# Designing a minibinder against a kinesin light chain from *Agaricus bisporus*

The surface covered by the binder is mostly helical, with a loop at one edge. It mixes leucine, alanine, methionine and tryptophan side chains with polar groups and several acidic glutamates. It belongs to a kinesin light chain from *Agaricus bisporus* var. *burnettii*, and the sequence used may represent a single domain.

Target sequence: MTSPAEGPPLRLLALDGGGIRGLSELLVLKEVMHQLMGVLSGLALVYSEQGQWKEAEALQMMVMEKRKRLLGDDHPHTLTSMGNLALTYWNLGQREEAEELEVMMEKRQQLSDDDYDC

Starting sequence of the 83-residue binder: DTIEVEVELSTDASRKEVKAAAKEVAKKLGLSDFVIKILARHMAIGGDMTQSFVVDGKTVTVESKASVDKDGKPSTVTTLTAQ

Modelled complex:
Amino acid sequence: MTSPAEGPPLRLLALDGGGIRGLSELLVLKEVMHQLMGVLSGLALVYSEQGQWKEAEALQMMVMEKRKRLLGDDHPHTLTSMGNLALTYWNLGQREEAEELEVMMEKRQQLSDDDYDC
Amino acid sequence: DTIEVEVELSTDASRKEVKAAAKEVAKKLGLSDFVIKILARHMAIGGDMTQSFVVDGKTVTVESKASVDKDGKPSTVTTLTAQ
Repeated sequence: MTSPAEGPPLRLLALDGGGIRGLSELLVLKEVMHQLMGVLSGLALVYSEQGQWKEAEALQMMVMEKRKRLLGDDHPHTLTSMGNLALTYWNLGQREEAEELEVMMEKRQQLSDDDYDC
Repeated sequence: DTIEVEVELSTDASRKEVKAAAKEVAKKLGLSDFVIKILARHMAIGGDMTQSFVVDGKTVTVESKASVDKDGKPSTVTTLTAQ
């Protein structure tokens, strides 16, 4: 006679607590994080309009890093965040850093004028 | 003083076509050449999007809307303003 205690409580927990319900909570958290990244990007714009470039840079770096983690390196929102940071570097006079980011964005979108000519 | 430019691009526009449009937009908005590739990237995203950034002392707003051109093909209409 097989013991009733043999049942895998992990399967029941995954179905009830970690499975479907956990997925719904993860989707809500991803949407909250998406909305938060939009708000921080808007605050960075306000800093940029006030000429507070170092404050804008800090927020834009954070948004870019979070979007890389949540959405991936090639996601349009991640690339937009990289572009915003490149513009902030440009406004700070950090032209080499700005151009390095633009080159990186081009590689990730597979956009290259040199490749086209060749 | 606010300058506004509107551009329509087919969703299958080539990267060269998008960059050429971005170059003309940057010229009309009085933006430096560095901005051209960034504008092209924003214009290439498509769909319903609004993005703003500051460059060359101007606040630039890029508003894209998904559309259909007169031939019935998918397109993106982008309105760009600089102030």

Nothing here is measured: the structures, and every effect on binding, are estimates from a structure prediction model.

At the start, the binder's second helix sets Phe34 and Ile38 against the target's Leu87, while its Lys37 and Arg41 pair with target glutamates. Residues 52 to 55 of its second strand lie alongside, and its first helix reaches toward the target's Gln109 and Asp113. Each variant edits the best binder so far, called the reference, and is compared with it.

## Serine in place of Phe53

Predicted affinity is essentially unchanged, and the starting design remains the reference. In the second strand, the phenyl ring rests against the target's Leu87, whereas serine hydrogen-bonds to the target's Asn84. The polar contact may compensate for the lost packing.

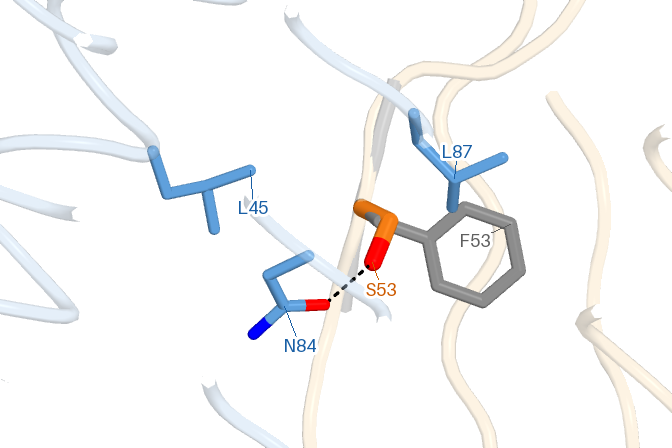
Serine in place of Phe53 near Leu45, Asn84 and Leu87, with the old side chain gray, the new one orange and target residues blue. Each close-up shows one of several predicted models, with close polar atoms joined by dashes; the text counts only contacts that most of the models share.

## Lysine in place of Arg15, tyrosine in place of Lys16 and leucine in place of Phe34

This variant is less likely to bind, by the model, and is set aside. None of the new side chains holds a steady contact. The first helix loses Arg15's contact with the target's Gln109, and position 34 gives up the target's Ala86, Leu87, Trp90, Ala98 and Glu99. Losing that largely nonpolar patch is a plausible cause, though the edits cannot be separated.

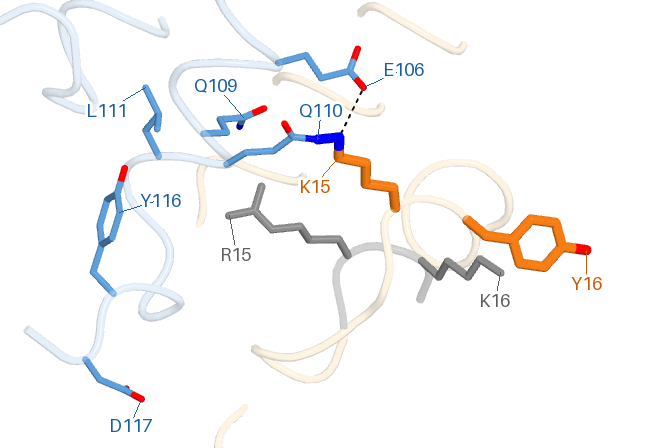
Lysine in place of Arg15 and tyrosine in place of Lys16, with the target's Gln109, Gln110 and Tyr116.

## Leucine in place of Ile38 and leucine in place of Phe53

Predicted affinity decreases sharply, and the pair is rejected. Both original residues touch the target's Leu87, but the model cannot place the variant reliably, so no new contacts can be read. Side-chain shape may matter here as well as hydrophobicity.

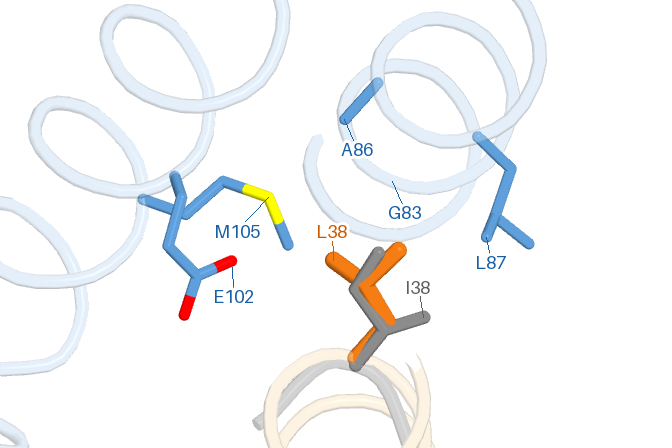
Leucine in place of Ile38, with the target's Gly83, Leu87 and Met105.

## Serine in place of Arg41 and glutamine in place of His42

Predicted affinity increases, and this variant becomes the reference. In the second helix, serine surrenders arginine's salt bridge to the target's Glu102 but still touches Met105 and hydrogen-bonds to Gln109. Glutamine, like histidine, only grazes the target near Thr80 and Asn84. The binder's Ile38 now reaches Glu102 and its Lys19 pairs with Glu106, perhaps because a smaller residue at 41 lets the partners settle closer.

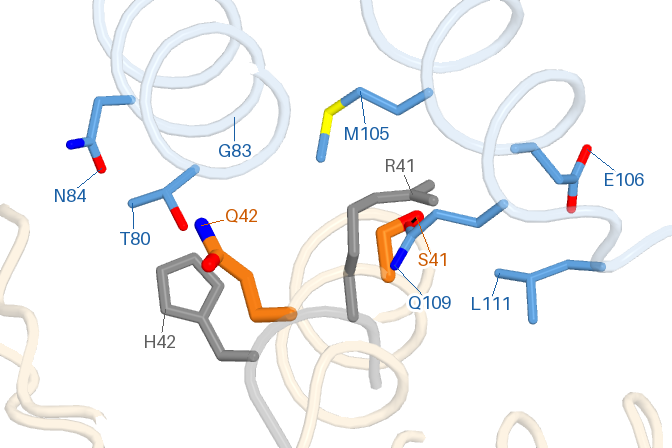
Serine in place of Arg41 and glutamine in place of His42, with the target's Thr80, Asn84, Met105 and Gln109.

## Valine in place of Ser41, valine in place of Glu63 and arginine in place of Thr76

By the model, the binder is more likely to bind, and all three edits are carried forward. Val41 trades serine's hydrogen bonds to the target's Gln109 for packing against Met105 and Glu106. The binder's Ala44 now meets Gln109, while Lys19 loses its salt bridge. Binder positions 63 and 76 make no steady target contact before or after, so a nonpolar fit beside the methionine is the likeliest explanation, although it is not isolated.

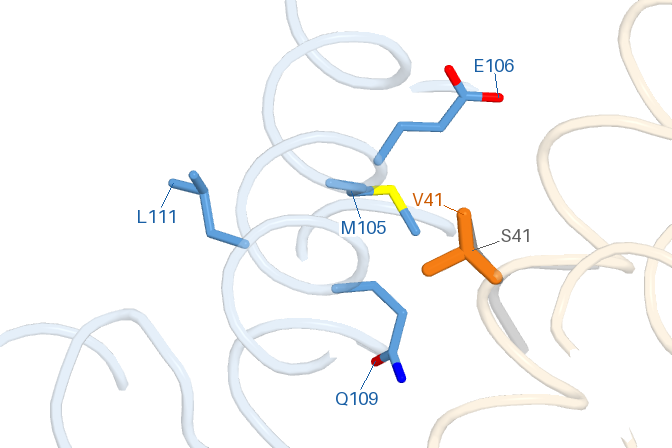
Valine in place of Ser41, with the target's Met105, Glu106 and Gln109.

## Tyrosine in place of Leu39

This edit brings a large decrease in predicted affinity and is dropped. Neither side chain steadily touches the target. The binder's Lys37 gains a salt bridge to Glu102 and its Phe34 loses Glu99, which hardly explains the result. The larger ring may disturb the binder's own fold.

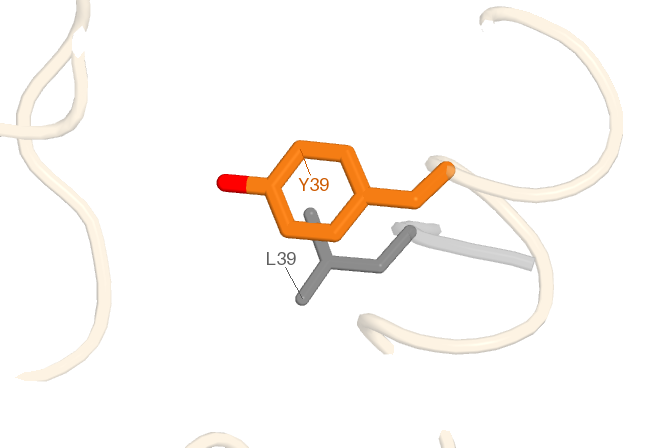
Tyrosine in place of Leu39, with no target residue close enough to be drawn.

## Methionine in place of Phe34

Predicted affinity decreases, so phenylalanine stays. Methionine retains the target's Trp90, Ala98 and Glu102 but loses Ala86, Leu87 and Glu99, and the binder's Ile38 also leaves Glu102. A flexible chain apparently fills this site less well than a broad, flat ring.

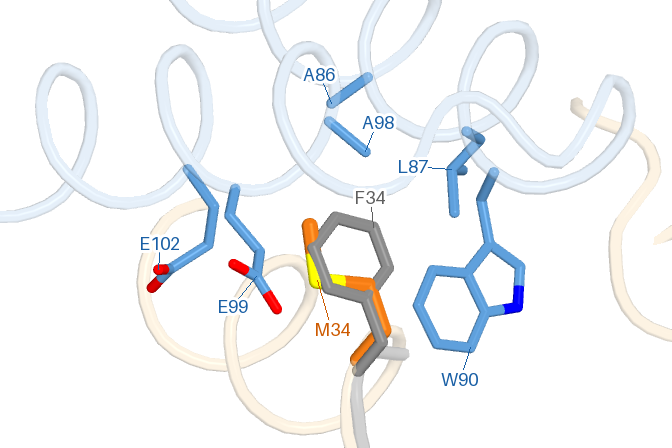
Methionine in place of Phe34, with the target's Ala86, Leu87, Trp90 and Ala98.

## Tyrosine in place of Phe34, serine in place of Phe53 and lysine in place of Val54

The model finds this variant far less likely to bind, and it is discarded. In the reference, both phenylalanines touch the target's Leu87, and Val54 lies against its Ser48, Glu49 and Trp53. The variant has no trustworthy pose. Because Ser53 alone was tolerated in the starting design, suspicion falls on the added hydroxyl at 34 or the charge at 54.

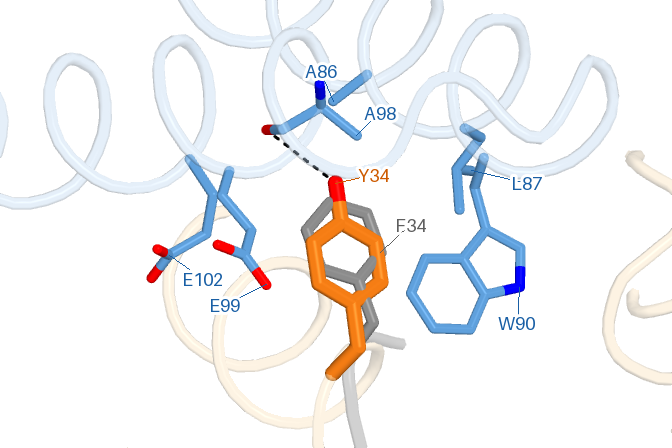
Tyrosine in place of Phe34, with the target's Ala86, Leu87, Trp90 and Glu99.

## Lysine in place of Phe34 and proline in place of Ile38

Predicted affinity decreases steeply, leaving the reference as it is. Lysine keeps only the target's Trp90, and proline keeps Leu87 and Glu102 but loses Gly83 and Met105. Contacts made by the binder's Val41, Ala44 and Val55 also lapse. A charge on a nonpolar patch and a helix-distorting proline could each contribute.

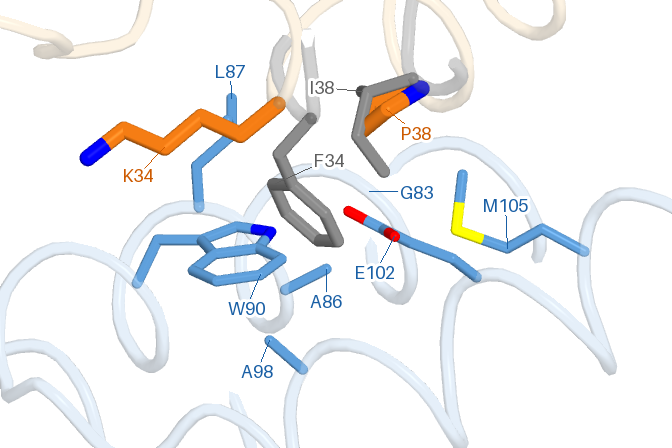
Lysine in place of Phe34 and proline in place of Ile38, with the target's Leu87, Trp90 and Met105.

## Arginine in place of Ile45

Here the binder is less likely to bind, by the model, and the edit is not kept. Isoleucine, in the second helix, covers the target's Pro76 and Leu79, whereas arginine reaches only Pro76. The binder's Arg15 also loses Gln110. These nonpolar partners probably suit a branched hydrocarbon better than a long, charged chain.

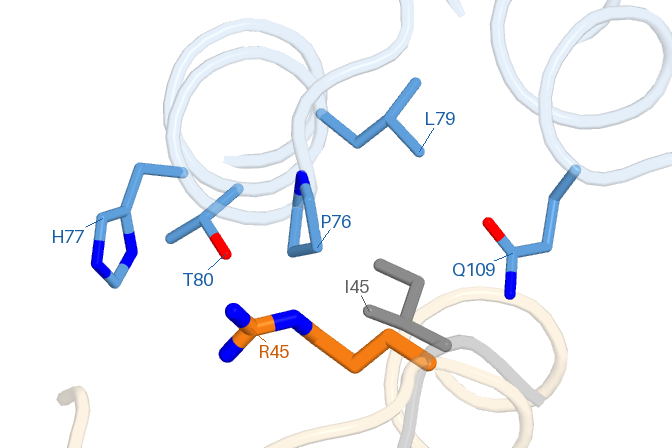
Arginine in place of Ile45, with the target's Pro76 and Leu79.

## Tyrosine in place of Phe53, serine in place of Val54 and histidine in place of Asp56

A large decrease in predicted affinity rules out this combination. Tyr53 preserves contact with the target's Leu87, and His56 loses only a glancing loop contact with Trp90 and Asn91. Ser54 still touches the target's Trp53 but gives up Ser48, Glu49 and the backbone hydrogen bond to Asn91. This suggests a loosened strand, without proving which edit is responsible.

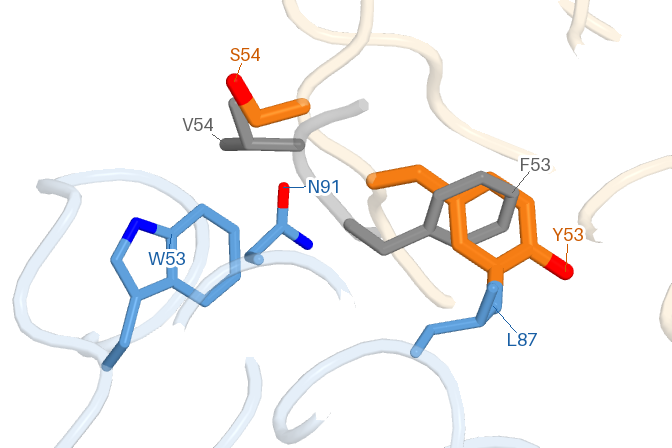
Serine in place of Val54 and tyrosine in place of Phe53, with the old binder laid onto the new pose beside the target's Trp53, Leu87 and Asn91.

## Glycine in place of Phe34

The variant is much less likely to bind, by the model, and is abandoned. Without a side chain, position 34 merely brushes the target's Trp90 and Glu102. The binder's Val35 and Ile38 pick up Leu87 and Ala86, respectively, but apparently cannot replace the ring. Glycine may also destabilize the helix.

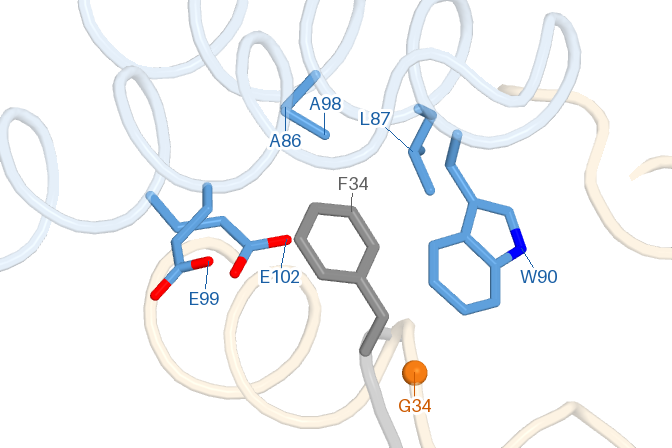
Glycine in place of Phe34, with the target's Ala86, Leu87, Trp90 and Glu102.

## Arginine in place of Lys19, proline in place of Ile45 and methionine in place of Val54

Predicted affinity decreases greatly, and none of the edits is retained. Arg19 forms a salt bridge to the target's Glu106 where lysine had no steady partner, and Met54 keeps valine's contacts. Pro45, however, loses the target's Pro76 and Leu79. It is the likeliest culprit, consistent with the result for arginine at that position.

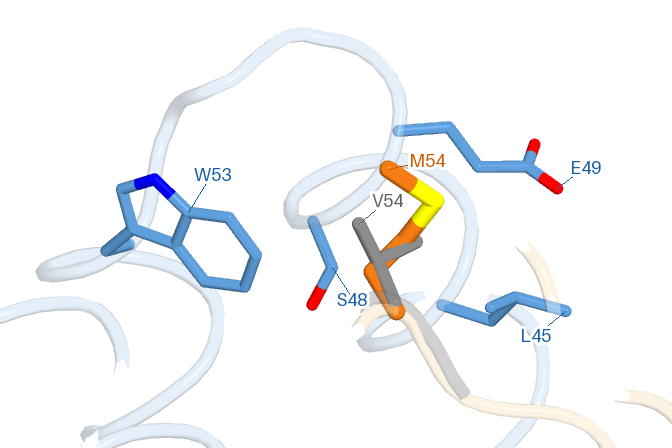
Methionine in place of Val54, with the target's Ser48, Glu49 and Trp53.

## Histidine in place of Arg15, tyrosine in place of Gln51 and lysine in place of Val55

By the model, these edits make binding far less likely, so the reference stands. Position 15 shifts from the target's Gln110 to Leu111, and position 51 stays against Thr80. Lys55 loses valine's contact with Leu87, and the binder's Val54 loses its backbone hydrogen bond to Asn91. A charge beside the leucine may unseat the strand.

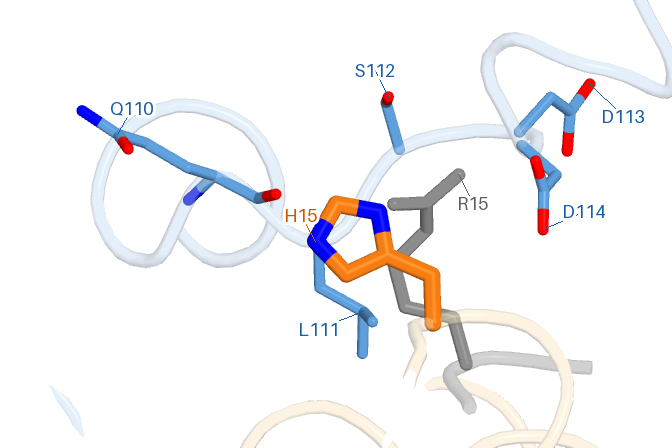
Histidine in place of Arg15, with the target's Gln110, Leu111 and Asp113.

## Tryptophan in place of Val35

Predicted affinity decreases by a wide margin, and valine is retained. Tryptophan rests against the target's Leu87, which valine only skims, so the contacts do not explain the loss. The bulky indole may strain the packing around the second helix.

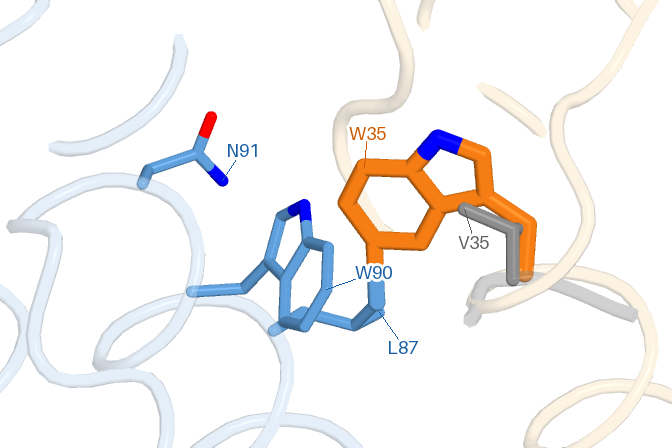
Tryptophan in place of Val35, with the target's Leu87, Trp90 and Asn91.

## Tyrosine in place of Gln42

Predicted affinity increases, making this variant the reference. Glutamine only just reaches the target's Thr80 and Gly83. Tyrosine lies against both and against Met105, and hydrogen-bonds to the backbone at Thr80 and Asn84 and to the Asn84 side chain. Glycine's lack of a side chain presumably leaves room for the ring, while the hydroxyl finds polar partners.

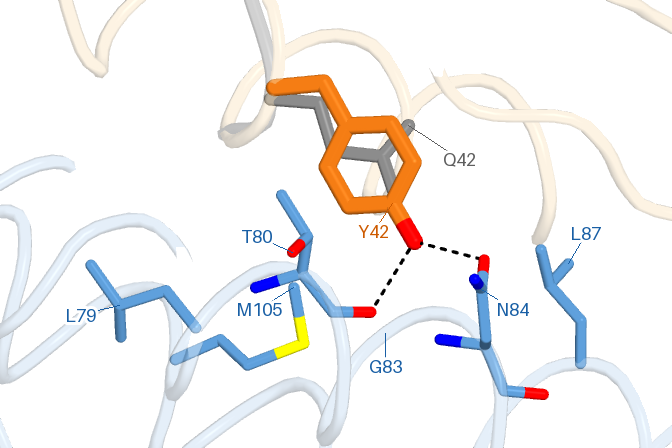
Tyrosine in place of Gln42, with the target's Thr80, Gly83, Asn84 and Met105.

## Arginine in place of Lys37

The variant is about as likely to bind as the reference, by the model, and lysine stays. Arginine keeps the contact with the target's Glu102 and adds salt bridges to Glu99 and Glu102. Competition from water may leave these ion pairs with little net value.

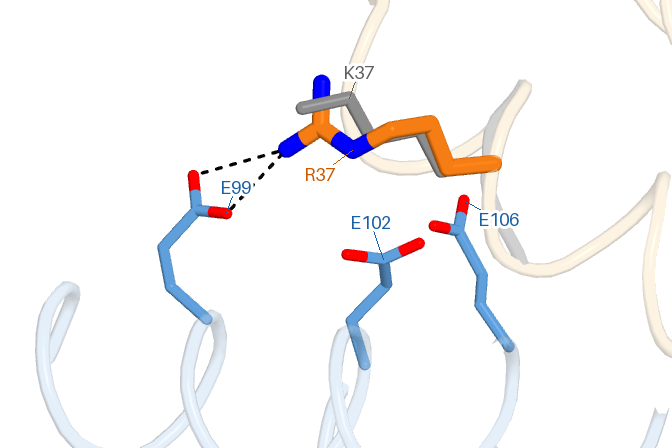
Arginine in place of Lys37, with the target's Glu99, Glu102 and Glu106.

## The final design

The best design is the variant that introduces Tyr42, and it also carries Val41, Val63 and Arg76. Its predicted affinity is far higher than that of the starting design, and its interface is modelled with confidence.

Final sequence: DTIEVEVELSTDASRKEVKAAAKEVAKKLGLSDFVIKILAVYMAIGGDMTQSFVVDGKTVTVVSKASVDKDGKPSRVTTLTAQ

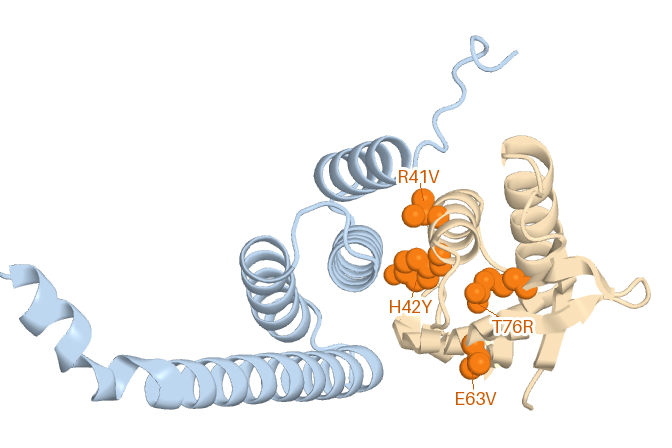
The whole final complex, with the target pale blue, the binder pale orange and the side chains that differ from the start as orange spheres.

## What this target wants from a binder

The predictions favor close, largely nonpolar packing along the binder's second helix. Position 34 prefers phenylalanine against the target's Leu87 and Trp90, and position 45 prefers isoleucine over Pro76 and Leu79. Position 42 gains from a tyrosine that covers the target's Gly83 and hydrogen-bonds around Thr80 and Asn84. Ile38 and a compact Val41 beside the target's Met105 also appear suitable, although neither is tested alone.

In the second strand, the model favors keeping Val54, with its backbone hydrogen bond to the target's Asn91, and Val55, again on the evidence of combined edits. Position 53 tolerates serine, at least in the starting design.

The predictions argue against prolines in the second helix, charges facing nonpolar patches, smaller or more flexible side chains at 34, and large aromatic rings at 35 or 39. Despite the target's many glutamates, added salt bridges bring no clear predicted gain, and the model favors a close fit of shape instead.